The target is a thioredoxin-dependent peroxiredoxin from unclassified Alphaproteobacteria.

Target sequence: MTRPAVGEKAPLFKLPNQDGVMTDLADSLGQLVVIYFYPKALTSGCTVQACDLRDNWKTLQKQGVAVYGISPDQPKLLKKFQEVENLPFPLLSDSDHKVAELYGTWQEKSMYGRKYMGMARDSFLIGRDGTVISVLQKVKPAEHVGQILEAFSLSGS

Starting minibinder sequence: SEEEREELMEEDIAALRKIIREAGKTPEIREKLEEIREVIEEGYDNPEAYRAAGAGLLELLREELGDEAERFIESNPLIRRLARRIRRALRQ

Computed backbone of the complex, before any changes:
Amino acid sequence: MTRPAVGEKAPLFKLPNQDGVMTDLADSLGQLVVIYFYPKALTSGCTVQACDLRDNWKTLQKQGVAVYGISPDQPKLLKKFQEVENLPFPLLSDSDHKVAELYGTWQEKSMYGRKYMGMARDSFLIGRDGTVISVLQKVKPAEHVGQILEAFSLSGS
Amino acid sequence: SEEEREELMEEDIAALRKIIREAGKTPEIREKLEEIREVIEEGYDNPEAYRAAGAGLLELLREELGDEAERFIESNPLIRRLARRIRRALRQ
Repeated sequence: MTRPAVGEKAPLFKLPNQDGVMTDLADSLGQLVVIYFYPKALTSGCTVQACDLRDNWKTLQKQGVAVYGISPDQPKLLKKFQEVENLPFPLLSDSDHKVAELYGTWQEKSMYGRKYMGMARDSFLIGRDGTVISVLQKVKPAEHVGQILEAFSLSGS
Repeated sequence: SEEEREELMEEDIAALRKIIREAGKTPEIREKLEEIREVIEEGYDNPEAYRAAGAGLLELLREELGDEAERFIESNPLIRRLARRIRRALRQ
């Protein structure tokens, strides 16, 4: 699967959110959009990443940035994650990893020479017209919000 | 069952937290252990990830502790049981 490149249109998709309600990326056109993929809800690194977005939510909202988190978890676990960490943005369930495949984020990963398939921690930053402005690969959770603001040329004021 | 898997995962997480506290002597080692923990946490639904991260844990402990790695593993029942589960998974 080939990642959408900077300058290409972001592939459209529909996925259920944490409440089982379908979310359509097309409905977010007109906004700046962050789609971030992460491997598993309620894990330590995924929690840091989500909470950092939450802690900067007021800034992101004021600058017209919509955020969607995508993982292979079922809606029930995503709902738990949202409630436990008080996350103010939708979490989307890609349980068959088809959207991750469409974005090239369902990848062969390696740990100490052993291979496994998993969802990469990648983010796609999408302009108001649906065009990919930036692709952040192998995001370190604590650096994520700064990279978003920089890529959209926004201040963290 | 799902309940049994959840209970084992909670035990694995507790063991990993203890390992991070006791063996995470530098920021570099701590970062590697945290990455391993995250992948083991993912491994609740991903047996290949569990095996990869488990093997990585045992290898990292051996790299950092040398001949004392086995004594460290045996020092705490949670760590001992985690290592046993990992070794069982790797034989599959």

All structures and binding effects here are computed predictions, not measurements.

## Step 1

Is binding better after Glu38Gln + Tyr44His + Glu59Gln in the binder, or not?

Prediction: Better, yes, and this variant becomes the current lead. In a binder loop, His44 rests against target Lys40, where tyrosine had no stable contact. Gln38 only grazes the target, and Gln59 still meets target Tyr112. The binder's unchanged Glu42 gains contact with target Thr43 and a salt bridge to Arg121. These additions may explain the gain, but no single substitution can be credited.

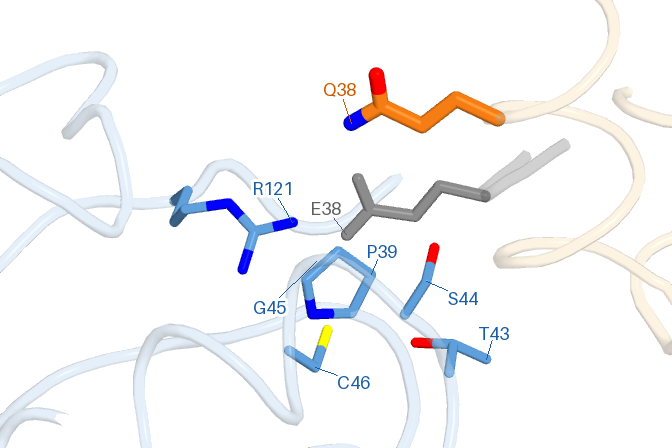
Glu38Gln near target Ser44, Gly45 and Arg121, with the old side chain gray, the new one orange and target residues blue. Throughout, dashed lines are the polar contacts of just the one model drawn; only those that persist from model to model count as bonds in the text.

## Step 2

Does the Ile36Val + Ala52Gly + Gly56Thr variant gain or lose affinity?

Prediction: It loses a great deal. Val36 still meets target Met111, but Gly52, in binder helix 3, gives up alanine's packing against target Arg114 and Tyr116. Thr56 reaches target Met111 and Tyr112, and binder Lys32 replaces Gln59 against that tyrosine. Removing a methyl group while adding bulk one turn away may unseat the helix.

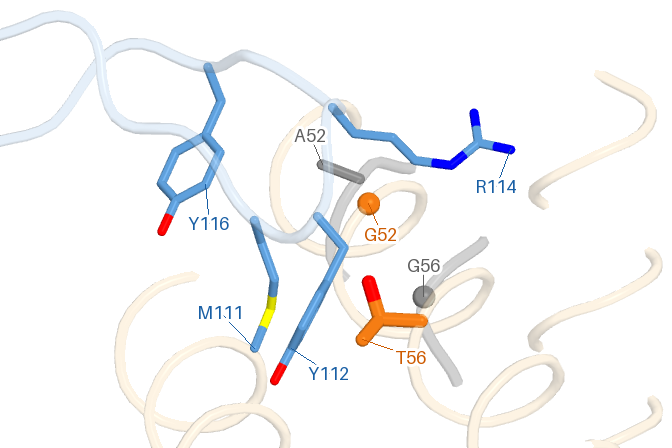
Ala52Gly + Gly56Thr beside target Met111, Tyr112, Arg114 and Tyr116.

## Step 3

Should His44Glu + Asp45Glu bind worse than the current lead?

Prediction: Yes, worse. Both binder loop residues fall back to glancing contact with target Lys40, so Asp45's salt bridge disappears. Binder Glu48 also leaves target Tyr116. Extra negative charge near a lysine sounds attractive, but placement seems to matter more.

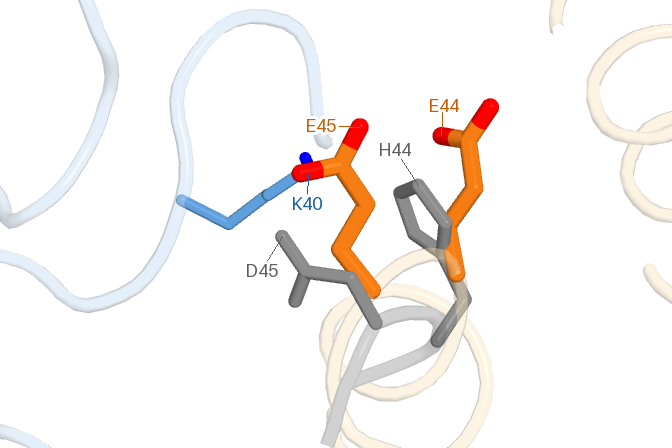
His44Glu + Asp45Glu beside target Lys40.

## Step 4

Does Glu42His + Asn46Gln improve binding, or not?

Prediction: It does not; binding is far worse. His42, in binder helix 2, lies against target Pro39, Lys40 and Thr43 but lacks the salt bridge to Arg121. Gln46, one methylene longer than asparagine, loses the hydrogen bond to the backbone of target Met117. Either loss could be costly.

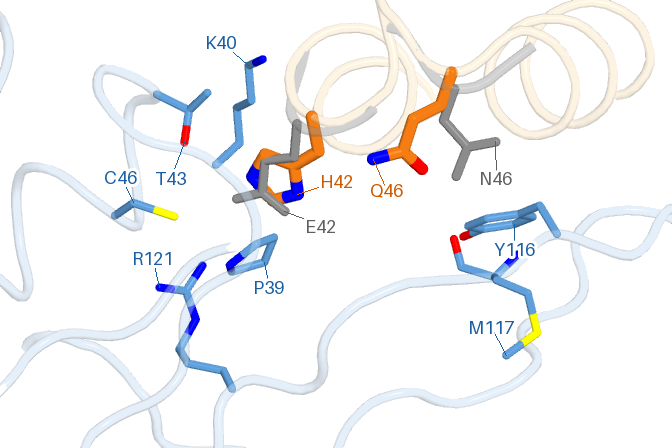
Glu42His + Asn46Gln near target Pro39, Lys40, Met117 and Arg121.

## Step 5

Tell me whether Lys32Trp + Ile36Tyr + Gly56Val gains or loses affinity.

Prediction: It loses heavily. In the current lead, binder Ile36 sits against target Met111, while Lys32 and Gly56 skim target Tyr112. The variant cannot be placed reliably on the target, so crowding by the larger side chains is only a guess.

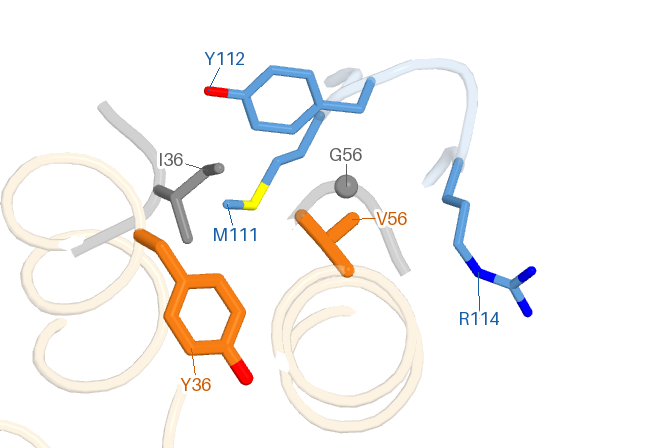
Ile36Tyr + Gly56Val near target Met111, Tyr112 and Arg114.

## Step 6

In deciding what to keep, should we expect Gln38Met + Arg51His + Ala55Asp to bind worse than the current lead?

Prediction: Yes, worse. Met38 loses a faint contact with target Arg121, and His51, like arginine before it, only brushes target Arg114. Yet Asp55 gains a salt bridge to that arginine, and binder Arg37 gains a hydrogen bond to target Ser44. The contacts do not explain the decline.

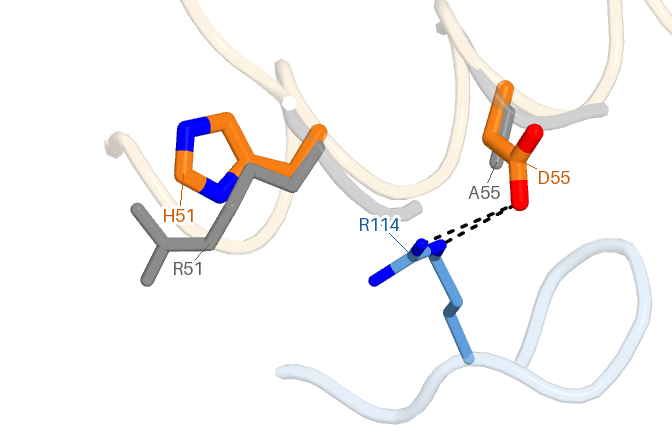
Arg51His + Ala55Asp beside target Arg114.

## Step 7

Is binding better after Glu48Asp + Ala52Leu + Gly56Glu, or not?

Prediction: No, it is much worse. Along binder helix 3, Asp48 and Leu52 both give up packing against target Tyr116. Glu56 meets target Met111 and Tyr112 and forms a salt bridge with Arg114, but binder Ala55 and Gln59 lose their contacts. Larger residues at 52 and 56 may force the helix to shift.

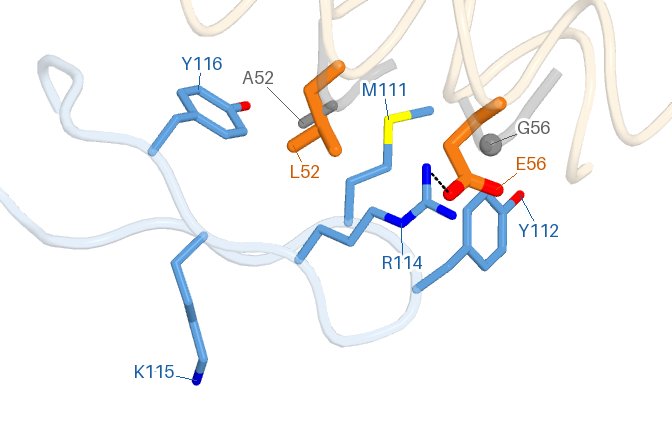
Ala52Leu + Gly56Glu among target Met111, Tyr112, Arg114 and Tyr116.

## Step 8

Does the Ile36Trp + Gly56Met variant gain affinity or lose it?

Prediction: It loses affinity by a wide margin. Binder positions 36 and 56 face target Met111 and Tyr112, which might seem to invite large hydrophobic partners. As in step 5, however, enlarging both leaves no trustworthy model of the complex, perhaps because there is too little room.

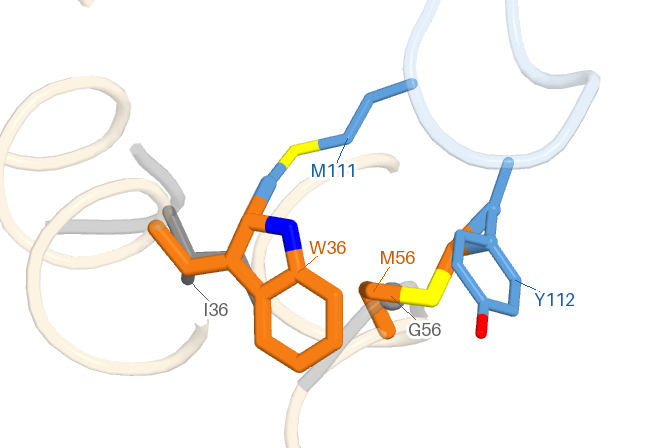
Ile36Trp + Gly56Met near target Met111 and Tyr112.

## Step 9

Should Glu48Gly + Ala55Gly bind worse than the current lead?

Prediction: No, it should bind better, and it becomes the current lead. Both helix 3 positions now make only light contact, 48 with target Tyr116 and 55 with target Arg114. Binder Asp45 adds packing against target Lys40, while Glu42 leaves target Thr43. Glycine usually destabilizes helices, and these contacts offer no clear explanation for the gain.

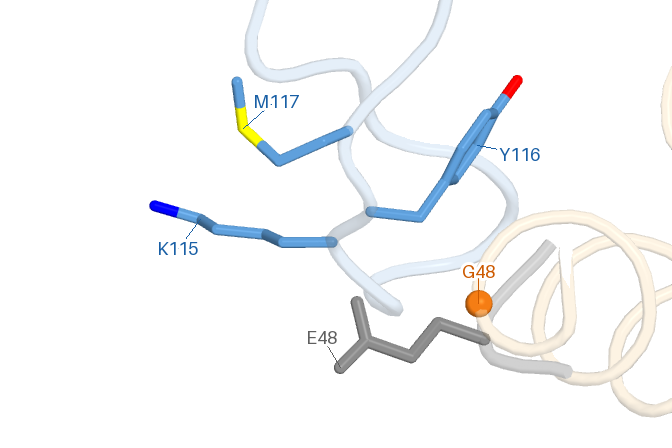
Glu48Gly near target Lys115, Tyr116 and Met117.

## Step 10

Is binding better with Glu35Val + Gln59Ile + Phe72Leu, or not?

Prediction: Better, yes, so this is now the current lead. Ile59 keeps the contact with target Tyr112, offering its ring a nonpolar partner. Val35 touches target Met111 less than glutamate did, while binder Ala53 now settles against it. Position 72, in helix 4, makes no lasting target contact. A better hydrophobic fit is plausible, though the substitutions are not tested separately.

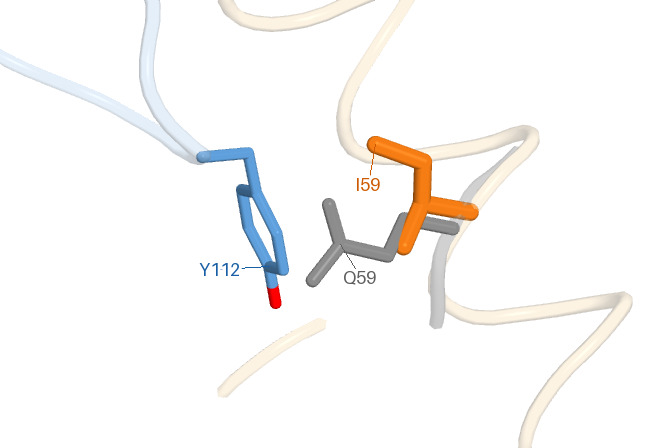
Gln59Ile beside target Tyr112.

## Step 11

Tell me whether Val39Trp + Arg51Asp + Gly55Tyr gains or loses affinity.

Prediction: It loses substantially. Trp39, in binder helix 2, meets target Met111 just as valine did. Asp51 loses a faint contact with target Arg114, and Tyr55 leans on that arginine while binder Leu90 loses touch with it. The added bulk may disturb more packing than it supplies.

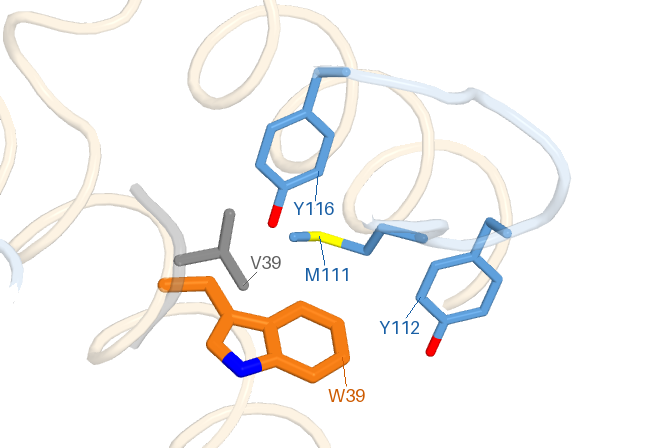
Val39Trp near target Met111, Tyr112 and Tyr116.

## Step 12

May I ask whether Glu42Asp + Asn46Asp + Leu60Met should bind worse than the current lead?

Prediction: Yes, far worse. In the current lead, Glu42 pairs with target Arg121, Asn46 bonds to the target's Met117 backbone, and Leu60 grazes target Tyr112. The variant's position is too uncertain for its contacts to be read. Aspartate may be too short at 42, and at 46 it lacks asparagine's hydrogen-bond donor.

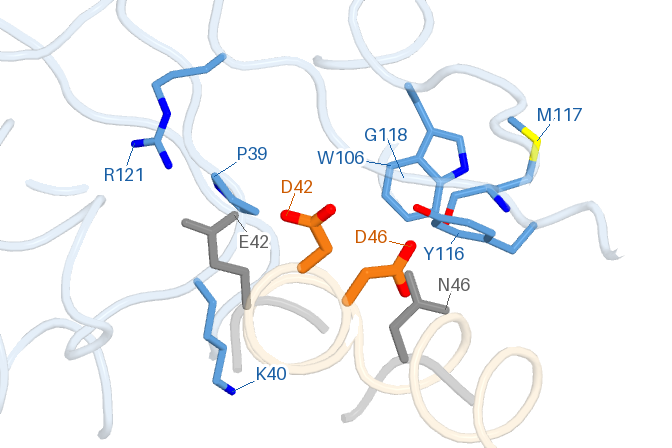
Glu42Asp + Asn46Asp near target Met117 and Arg121, with the variant overlaid on the earlier design's pose.

## Step 13

Does Asn46Asp + Gly56Ala + Ile86Leu make binding better, or not?

Prediction: No, it makes it much worse. Asp46 loses the hydrogen bond to target Met117, supporting the suspicion from step 12. Ala56 touches the target only lightly, and position 86 has no stable contact. Binder Lys32, Val35 and Val39 gain packing while Ile36, Asp45 and Ala53 lose some, so the hydrogen bond may not be the whole story.

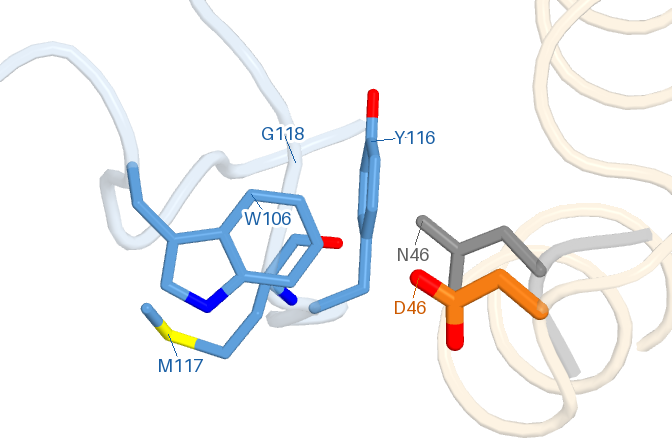
Asn46Asp near target Trp106, Tyr116, Met117 and Gly118.

## Step 14

Does Glu42Gly + Leu90Ile gain or lose affinity for the target?

Prediction: It loses affinity sharply. Ile90, in binder helix 5, keeps leucine's contact with target Arg114. Gly42 gives up both the packing against target Pro39 and the salt bridge to Arg121, making it the likelier cause.

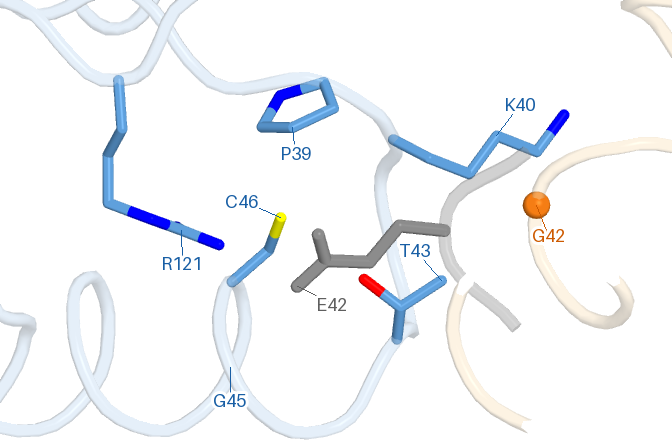
Glu42Gly near target Pro39, Lys40, Thr43 and Arg121.

## Step 15

Should we expect Glu41His + Glu42Leu + Asp45Asn to bind worse than the current lead?

Prediction: Yes, much worse. His41 stays against target Thr43 but loses the hydrogen bonding to Ser44. Leu42 meets target Pro39 and Lys40 but cannot pair with Arg121. Asn45 turns a likely repulsion from target Asp73 into a hydrogen bond, at the price of the Lys40 salt bridge. Packing apparently cannot replace these acidic groups.

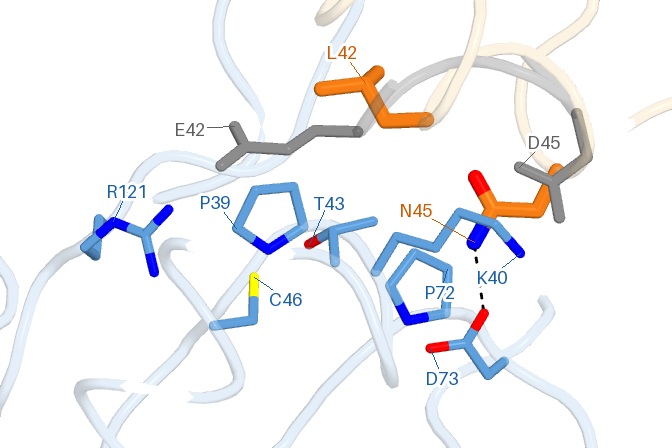
Glu42Leu + Asp45Asn near target Pro39, Lys40, Asp73 and Arg121.

## What the predictions favor

The best design comes from step 10 and carries Glu35Val + Glu38Gln + Tyr44His + Glu48Gly + Ala55Gly + Glu59Ile + Phe72Leu. It is predicted to bind far better than the starting design, with a confidently modelled interface.

Final sequence: SEEEREELMEEDIAALRKIIREAGKTPEIREKLEVIRQVIEEGHDNPGAYRAAGGGLLILLREELGDEAERLIESNPLIRRLARRIRRALRQ

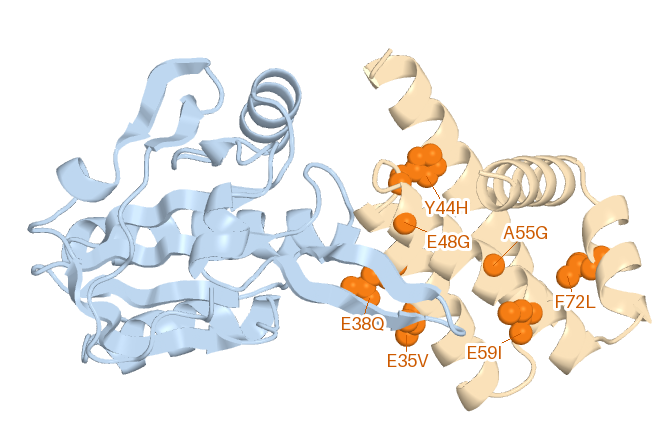
The final complex, with the target pale blue, the binder pale orange and side chains that differ from the start as orange spheres.

Every step combines substitutions, so individual preferences are inferences. On the polar side of the interface, the predictions favor precisely placed partners: binder Glu41 for target Thr43 and Ser44, Glu42 for Pro39 and Arg121, Asp45 for Lys40, and Asn46 for the Met117 backbone. Every variant that replaces one of these fares worse, even when the replacement is chemically similar. Binder Glu6 also pairs with target Lys80, though its role is untested.

Around target Met111, Tyr112 and Tyr116, the predictions favor small to medium nonpolar side chains: binder Ile36, Val39, Ala49, Ala52, Ala53 and Ile59, with Leu90 against target Arg114. They favor keeping glycine at binder position 56, where every replacement belongs to a much poorer variant, and they accept it at 48 and 55. They weigh against large aromatics at 36, 39 and 55, and against changing Ala52 in either direction. New salt bridges to target Arg114 do not rescue the variants that form them, so this target seems to want a close fit that preserves the existing polar partners.